How can a binder grip a helical surface where greasy leucine and valine side chains lie among charged ones? Covering hydrocarbon generally helps, but burying a charge without a partner is costly. That problem is posed here by a bacterial DUF86 domain-containing protein, and the binder is a nanobody with three binding loops, CDR1 to CDR3.

Target sequence: MLDKERIQERLKTILRERSLLTDFVGISFEEFNNDKNIHEYYGTLHHLQIALQAVLDISQHITSQLLLGRYKKNREVFPLLAKKKIITKEISNKMEKAIGARNIFVHQYEDVDPKEIYNIIQNNLSDFDEFVSQIDKFLQRSS

Starting nanobody: QVQLQESGGGLVQPGGSLRLSCAASGTSSSLLGMGWYRQAPGKERELVASIVLANDINYAESVEGRFTISRDNVKNTLYLQMNSLKPEDTAMYYCRDEATKSWGQGTQVTVSS

Predicted starting complex, target first:
């Protein structure tokens, strides 16, 4: 049985964390990567990590409770959701890539390329919004 | 980048009603987290009502039972139905997309006899 209240809490977490990254939209890469802003930079990594973990937690919970299949790597959960039309293939592909990149954040964050983080912030925050929208719609039709 | 435009304000007598609209445009707006705020002269902007996801709705205590927030995802529009209006509801009303932190330009509501 899906724990819809727990999923909704995670959806709100994604929206909150991605909204905190909005403050960095529209700044130049030079300003983003300036040594005087190093603490803000690590803050952006942290917000991305929390948002991505919430995406993963939701996806794993749905896959487990609905018996959608087995997987070995965390990112493999998204194609299972897409096969069942819970999320689109497009969002599945985007989240697979994002979760793959997350492993670098966790293990070797000193080696993370700031340009990649900058690009995610400038161009991909709406992917979180779309994932949240698709899961929210799924929950509504599953009541 | 989302752009927001409020409408529906005006002059109304105490006890009257108004319905505010907030039209959202932009590719990323899905109205997942939205709020109505108001600012009376000389006061700070305050949250009046919020809607997050399908059904997480909150109201300021001063408007609960009188105001209703709603959303039409087909029209990409947020609404605030304001009933039983009081002079203290007089303010500039703004909508906000909480994800992008975007504000509308505001619409004036004046409650006066």
């Amino acid at each position: 049985m899906l724990d819809k209240e727990r999923i909704q809490e995670r959806l709100k977490t994604i929206l909150r964390e991605r909204s905190l990254l909005t403050d960095f939209v529209g700044i130049s890469f030079e300003e983003f990567n300036n040594d005087k802003n190093i603490h803000e930079y690590y803050g952006t990594l942290h917000h991305l990590q929390i948002a991505l973990q919430a995406v993963l937690d939701i996806s794993q919970h749905i896959t487990s409770q609905l018996l959608l299949g087995r997987y070995k790597k965390n990112r493999e959960v998204f194609p299972l959701l897409a096969k069942k039309k819970i999320i689109t293939k497009e969002i599945s592909n985007k989240m697979e890539k994002a979760i793959g990149a997350r492993n670098i954040f966790v293990h070797q964050y000193e080696d993370v390329d700031p340009k990649e983080i900058y690009n995610i912030i400038q161009n991909n925050l709406s992917d979180f919004d779309e994932f949240v929208s698709q899961i929210d719609k799924f929950l509504q039709r599953s009541s | 980048q989302v752009q927001l435009q409020e409408s529906g304000g005006g002059l109304v007598q105490p006890g009257g009603s108004l319905r505010l609209s907030c039209a959202a445009s932009g590719t990323s707006s899905s109205l997942l987290g939205m709020g109505w705020y108001r600012q009376a002269p000389g006061k700070e902007r305050e949250l009046v009502a919020s809607i997050v996801l399908a059904n997480d709705i909150n109201y300021a205590e001063s408007v609960e039972g009188r105001f209703t927030i709603s959303r039409d995802n087909v029209k990409n529009t947020l609404y605030l139905q304001m009933n039983s209006l009081k002079p203290e509801d007089t303010a500039m009303y703004y909508c906000r997309d909480e994800a992008t932190k975007s504000w509308g330009q505001g619409t004036q509501v004046t409650v006066s006899s």

All structures and effects on binding here come from computation, not experiment. Numbering runs sequentially along each chain, without an antibody scheme. Substitutions are always in the nanobody, and each step is compared with the reference, the best design so far.

## Step 1

Nanobody Leu53 packs against target Leu11 and Asp136, while Asp56 forms a salt bridge with target Lys12. What happens with glutamine in place of Leu53 and tyrosine in place of Asp56?

Result: The pair is computed to be highly unfavorable, with no reliable binding pose. Losing either the hydrophobic contact or the charge pairing could be responsible.

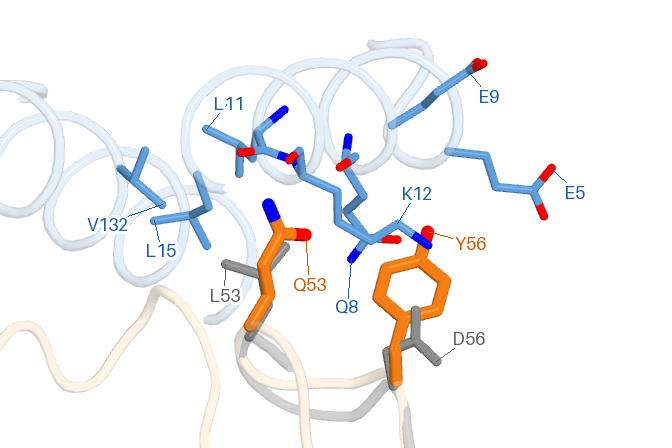
Gln53 and Tyr56 overlaid on the reference pose near target Leu11 and Lys12, with old side chains gray, new ones orange and target residues blue. Each close-up shows one of several predicted models, with close polar atoms joined by dashes; the description keeps to bonds found in a majority of the models.

## Step 2

Ala54 rests against target Gln140. What does arginine in place of Ala54 do?

Result: Predicted affinity is essentially unchanged, so the reference stays. Arg54 keeps the Gln140 contact and forms a salt bridge with target Asp136, while nanobody Leu53 trades Asp136 for target Leu15. The new bridge may only repay the cost of shedding water.

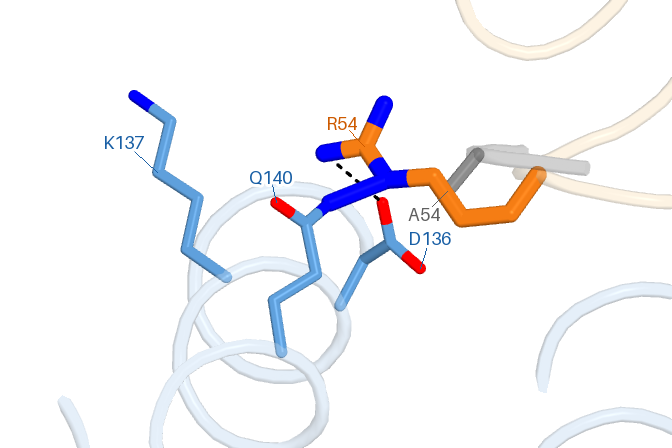
Arginine in place of Ala54, with target Asp136 and Gln140.

## Step 3

Ser28 grazes target Ser126 and Asp129, Leu53 contacts target Leu11 and Asp136, and Glu98 skims target Ser19. How does the design fare with glycine in place of Ser28, tyrosine in place of Leu53 and arginine in place of Glu98?

Result: It is far less likely to bind, by the model, and finds no dependable placement. Tyrosine may crowd the leucine's site, though no substitution is isolated.

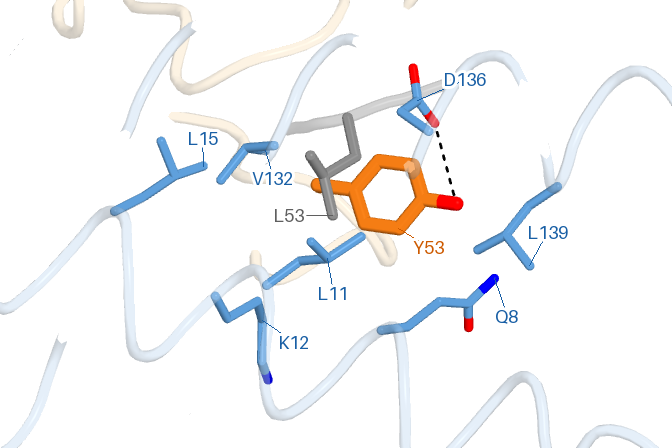
Tyrosine in place of Leu53, with target Leu11, Leu15 and Asp136.

## Step 4

Ala99 touches target Arg18, and backbone hydrogen bonds link it to target Arg18 and Thr22. What follows from glutamine in place of Ala99?

Result: The substitution is expected to enhance affinity and enters the reference. Gln99 keeps those bonds and also reaches target Leu15 and Asp129, probably covering surface that alanine leaves open. Nanobody Leu53 shifts from target Asp136 to Leu15, and Ala54 leaves target Gln140.

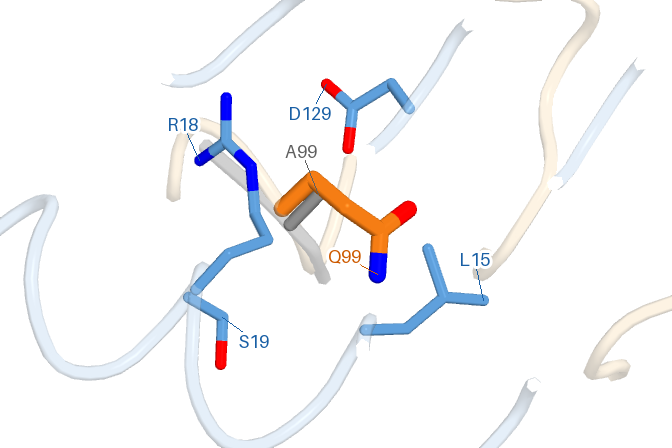
Glutamine in place of Ala99, with target Leu15, Arg18 and Asp129.

## Step 5

Leu32 nestles among target Leu15, Asp129, Val132 and Ser133, and Asp56 pairs with target Lys12. What about tyrosine in place of Leu32 and phenylalanine in place of Asp56?

Result: These are predicted to destabilize the complex greatly, leaving its geometry uncertain. Either ring might fit poorly, and Lys12 loses its countercharge.

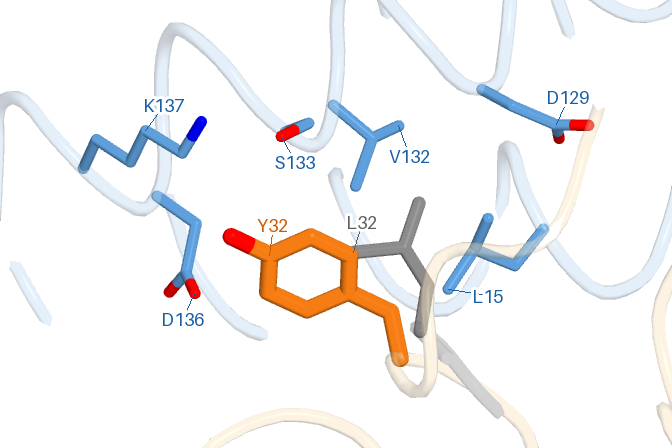
Tyrosine in place of Leu32, overlaid on the reference pose near target Leu15 and Val132.

## Step 6

Leu32 still contacts target Leu15, Asp129, Val132 and Ser133. What is the effect of phenylalanine in place of Leu32 alone?

Result: A large reduction in affinity is expected, and no convincing pose emerges. Both side chains are hydrophobic, so the ring's size and shape are the likely trouble.

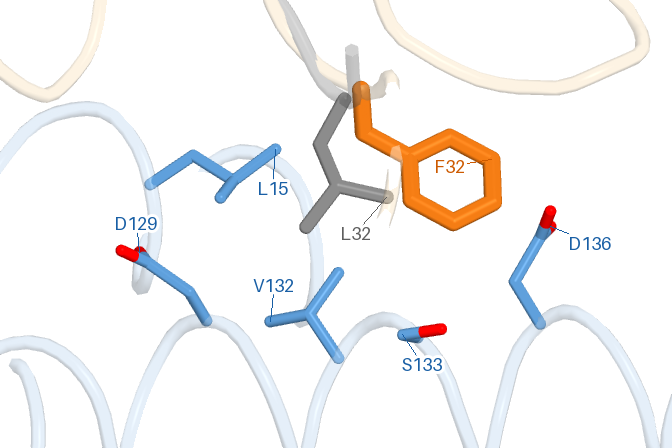
Phenylalanine in place of Leu32, with target Leu15, Val132 and Ser133.

## Step 7

Leu32 occupies that same patch, Val52 leans on target Lys12, and Thr100 brushes target Arg18 and Thr22. What comes of tyrosine in place of Leu32, leucine in place of Val52 and tyrosine in place of Thr100?

Result: By the model, binding becomes much less likely, with no trustworthy arrangement. Given step 6, the ring at 32 may suffice to explain this.

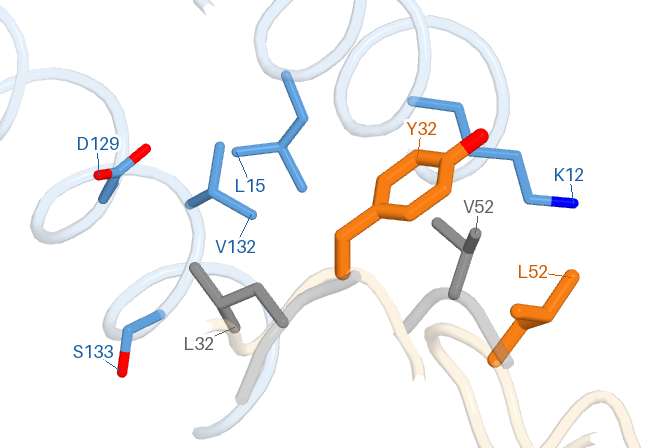
Tyrosine in place of Leu32 and leucine in place of Val52, with target Lys12, Leu15 and Val132.

## Step 8

Ser29 lies against target Asp129. What does alanine in place of Ser29 do?

Result: The change is computed to be neutral and is not kept. Ala29 has no persistent target contact, suggesting that the serine contributes little here.

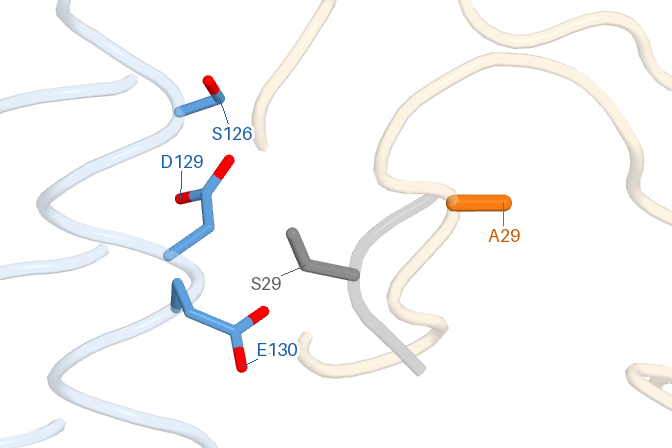
Alanine in place of Ser29, with target Ser126 and Asp129.

## Step 9

Asp56 packs against target Lys12 and pairs with its charge. What happens with methionine in place of Asp56?

Result: The complex is predicted to be sharply destabilized, without a well-defined pose. Methionine cannot form the salt bridge, and its extra length may add to the cost.

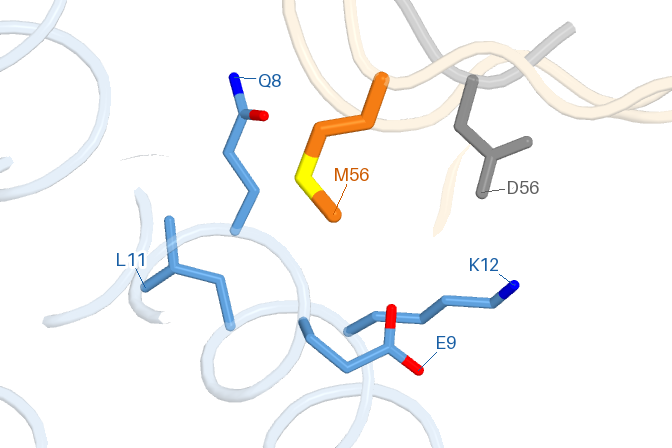
Methionine in place of Asp56, with target Glu9 and Lys12.

## Step 10

Gly33 makes no lasting contact with the target. What follows from tryptophan in place of Gly33?

Result: Expected affinity hardly moves, and the reference stands. Trp33 settles on target Leu15, nanobody Gln99 gains hydrogen bonds to target Asp129 and the Leu15 backbone, and Leu53 regains target Asp136. There seems to be room for the ring, but the contacts do not explain the lack of benefit.

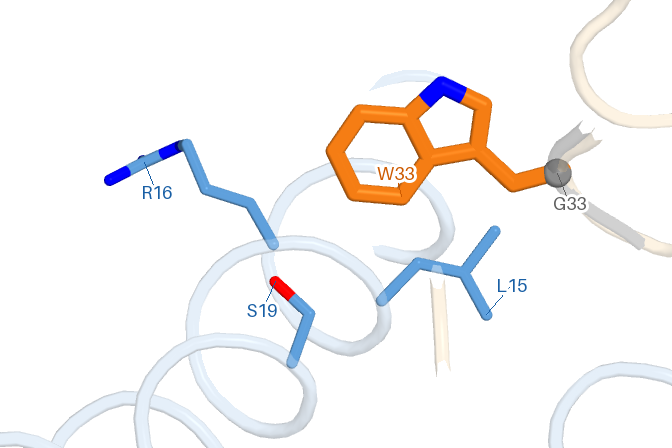
Tryptophan in place of Gly33, with target Leu15, Arg16 and Ser19.

## Step 11

Leu32 touches target Leu15, Asp129, Val132 and Ser133, while Thr100 only skirts target Arg18 and Thr22. What about proline in place of Leu32 and asparagine in place of Thr100?

Result: The pair is computed to be favorable and joins the reference. Pro32 retains only Leu15 and Asp129, but Asn100 hydrogen-bonds to Arg18. Nanobody Ser30 gains hydrogen bonds to target Glu130, and Leu53 returns to target Asp136. Proline may reshape CDR1 and the amide suits arginine, but their contributions cannot be separated.

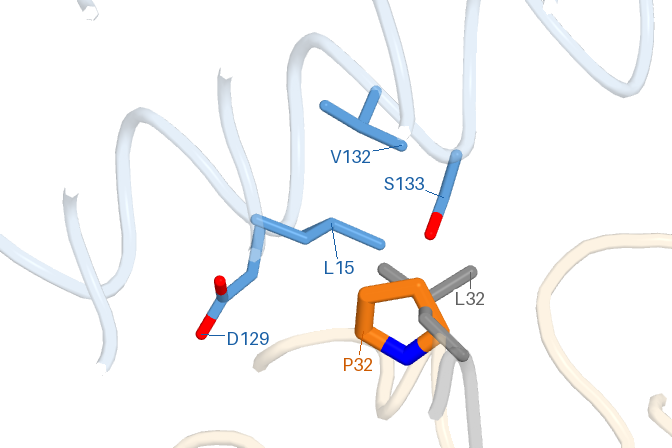
Proline in place of Leu32, with target Leu15, Asp129 and Val132.

## Step 12

Ser29 now hydrogen-bonds to target Ser126, Val52 grazes target Lys12 and Leu15, and Leu53 contacts target Leu11 and Asp136. What comes of arginine in place of Ser29, lysine in place of Val52 and glycine in place of Leu53?

Result: Affinity is expected to fall steeply, and the pose is unresolved. Lys52 could repel Lys12, while glycine leaves nothing to cover Leu11.

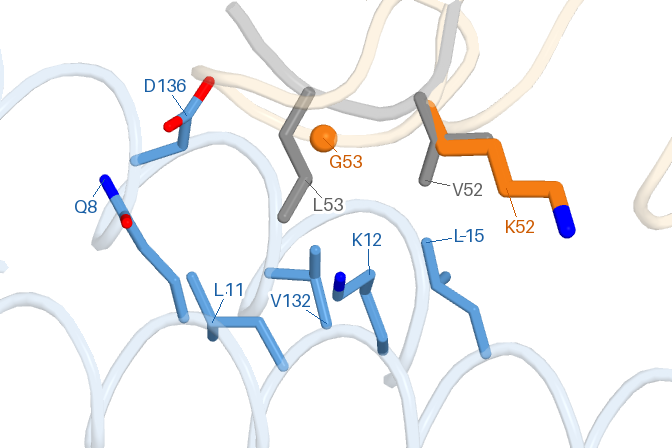
Lysine in place of Val52 and glycine in place of Leu53, overlaid on the reference pose near target Leu11 and Lys12.

## Step 13

Ser30 hydrogen-bonds to target Glu130, and Pro32 rests on target Leu15 and Asp129. How does the design fare with glycine in place of Ser30 and leucine in place of Pro32?

Result: It is less likely to bind, by the model. Leu32 recovers target Val132 and Ser133, and nanobody Leu53 adds target Gln8 and Lys12, but Gly30 disengages and Gln99 loses Asp129. The lost contacts, or a floppier loop, may outweigh the gains.

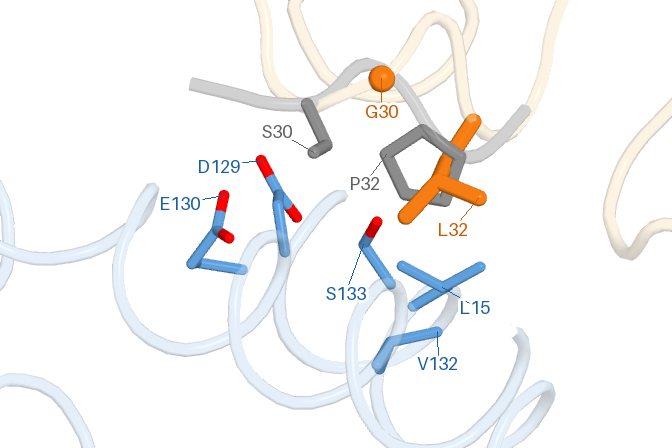
Glycine in place of Ser30 and leucine in place of Pro32, with target Leu15, Glu130 and Val132.

## Step 14

Pro32 contacts target Leu15 and Asp129, and Gly33 has no steady partner. Gln99 touches target Leu15, Arg18 and Asp129, with backbone hydrogen bonds to target Arg18 and Thr22. What happens with leucine in place of Pro32, tryptophan in place of Gly33 and valine in place of Gln99?

Result: Together they are predicted to stabilize the complex, giving a new reference. All three pack against Leu15, and Leu32 again reaches target Val132 and Ser133. Val99 keeps the Arg18 packing and Thr22 bond, and nanobody Lys101 packs against target Asp23. A shared hydrophobic cover over Leu15 plausibly outweighs the lost hydrogen bonds, including those of nanobody Ser30.

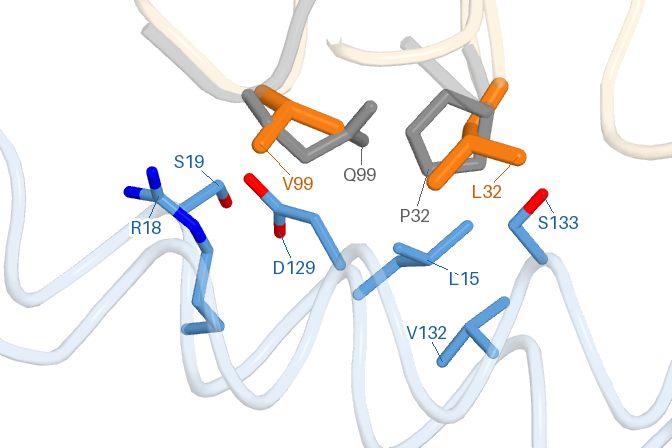
Leucine in place of Pro32 and valine in place of Gln99, with target Leu15, Arg18 and Val132.

## Step 15

Leu32 spans target Leu15, Asp129, Val132 and Ser133, Leu53 meets target Leu11, Leu15 and Asp136, and Asp56 pairs with target Lys12. What about asparagine in place of Leu32, isoleucine in place of Leu53 and alanine in place of Asp56?

Result: The combination is computed to be unfavorable, though a pose survives. Asn32 touches Leu15 and Val132 and hydrogen-bonds to the Asp129 backbone, Ile53 contacts target Gln8 and Leu11, and Ala56 scarcely reaches Lys12. A new salt bridge from nanobody Arg71 to Asp136 apparently cannot offset the lost one and the thinner hydrophobic cover.

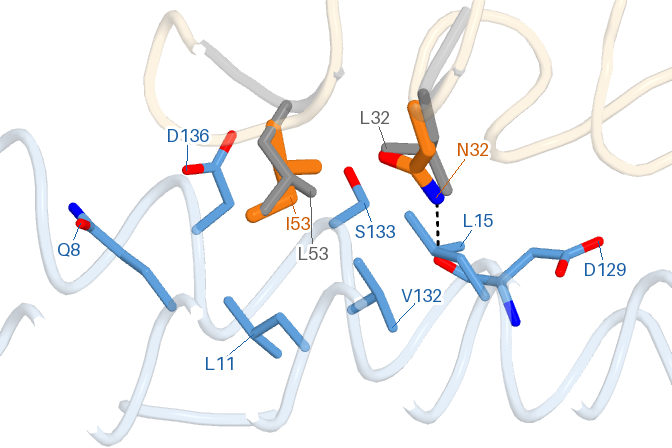
Asparagine in place of Leu32 and isoleucine in place of Leu53, with target Leu11, Leu15 and Asp129.

## Step 16

Trp33 and Val99 both contact target Leu15, and Val99 also engages target Arg18 and Thr22. What follows from glycine in place of Trp33 and alanine in place of Val99?

Result: The pair is expected to reduce affinity greatly. Ala99 has backbone hydrogen bonds to Arg18 and Thr22, but positions 33, 99 and 53 all lose Leu15. Uncovering that leucine is the likely cause.

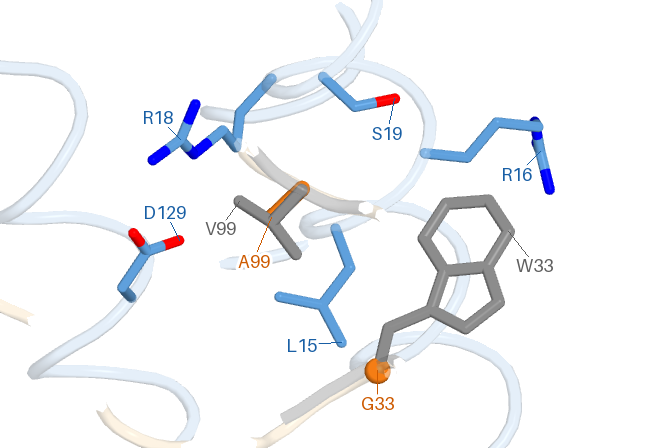
Glycine in place of Trp33 and alanine in place of Val99, with target Leu15 and Arg18.

## Step 17

Trp33 lies on target Leu15, and Val99 engages target Leu15, Arg18 and Thr22. Ala54 touches target Gln140 and has a backbone hydrogen bond to target Asp136. What comes of isoleucine in place of Trp33, asparagine in place of Ala54 and tyrosine in place of Val99?

Result: Major destabilization is predicted, with no credible pose. Since position 33 accepts both glycine and tryptophan, and 54 accepts arginine, crowding by Tyr99 is a reasonable but unproven suspect.

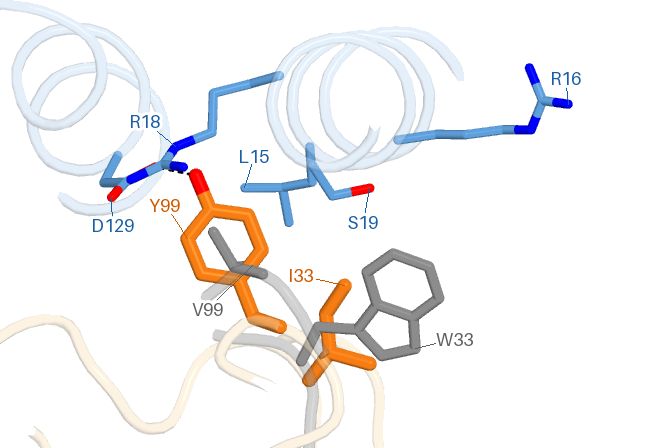
Isoleucine in place of Trp33 and tyrosine in place of Val99, with target Leu15, Arg18 and Ser19.

## What this target wants

The best design comes from step 14 and differs from the start by Trp33, Val99 and Asn100. Its interface is modelled with confidence, and it is predicted to bind far better than the starting nanobody.

Final nanobody: QVQLQESGGGLVQPGGSLRLSCAASGTSSSLLWMGWYRQAPGKERELVASIVLANDINYAESVEGRFTISRDNVKNTLYLQMNSLKPEDTAMYYCRDEVNKSWGQGTQVTVSS

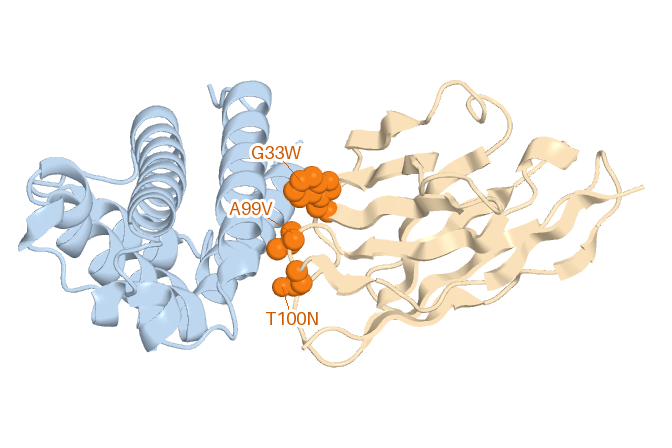
The whole final complex, with the target pale blue, the nanobody pale orange and side chains that differ from the start as orange spheres.

The predictions favor a hydrophobic cluster around target Leu15, built from nanobody Leu32, Trp33, Leu53 and Val99, with Leu53 also covering target Leu11. Position 32 suits a compact nonpolar side chain, and 99 benefits from reaching farther than alanine does. Tryptophan at 33 belongs to the favored combination but brings no computed gain alone.

Around that cluster, the favored design supplies polar partners: acidic Asp56 for target Lys12, the Asn100 amide for target Arg18, and basic Lys101 for target Asp23, though Lys101 is never varied. Backbone hydrogen bonds tie nanobody positions 54 and 99 to target Asp136 and Thr22.

The predictions argue against aromatic rings at 32, uncharged replacements for Asp56, and shrinking 33 and 99 together. Replacing Leu53 also looks risky, although it is only tried alongside other substitutions.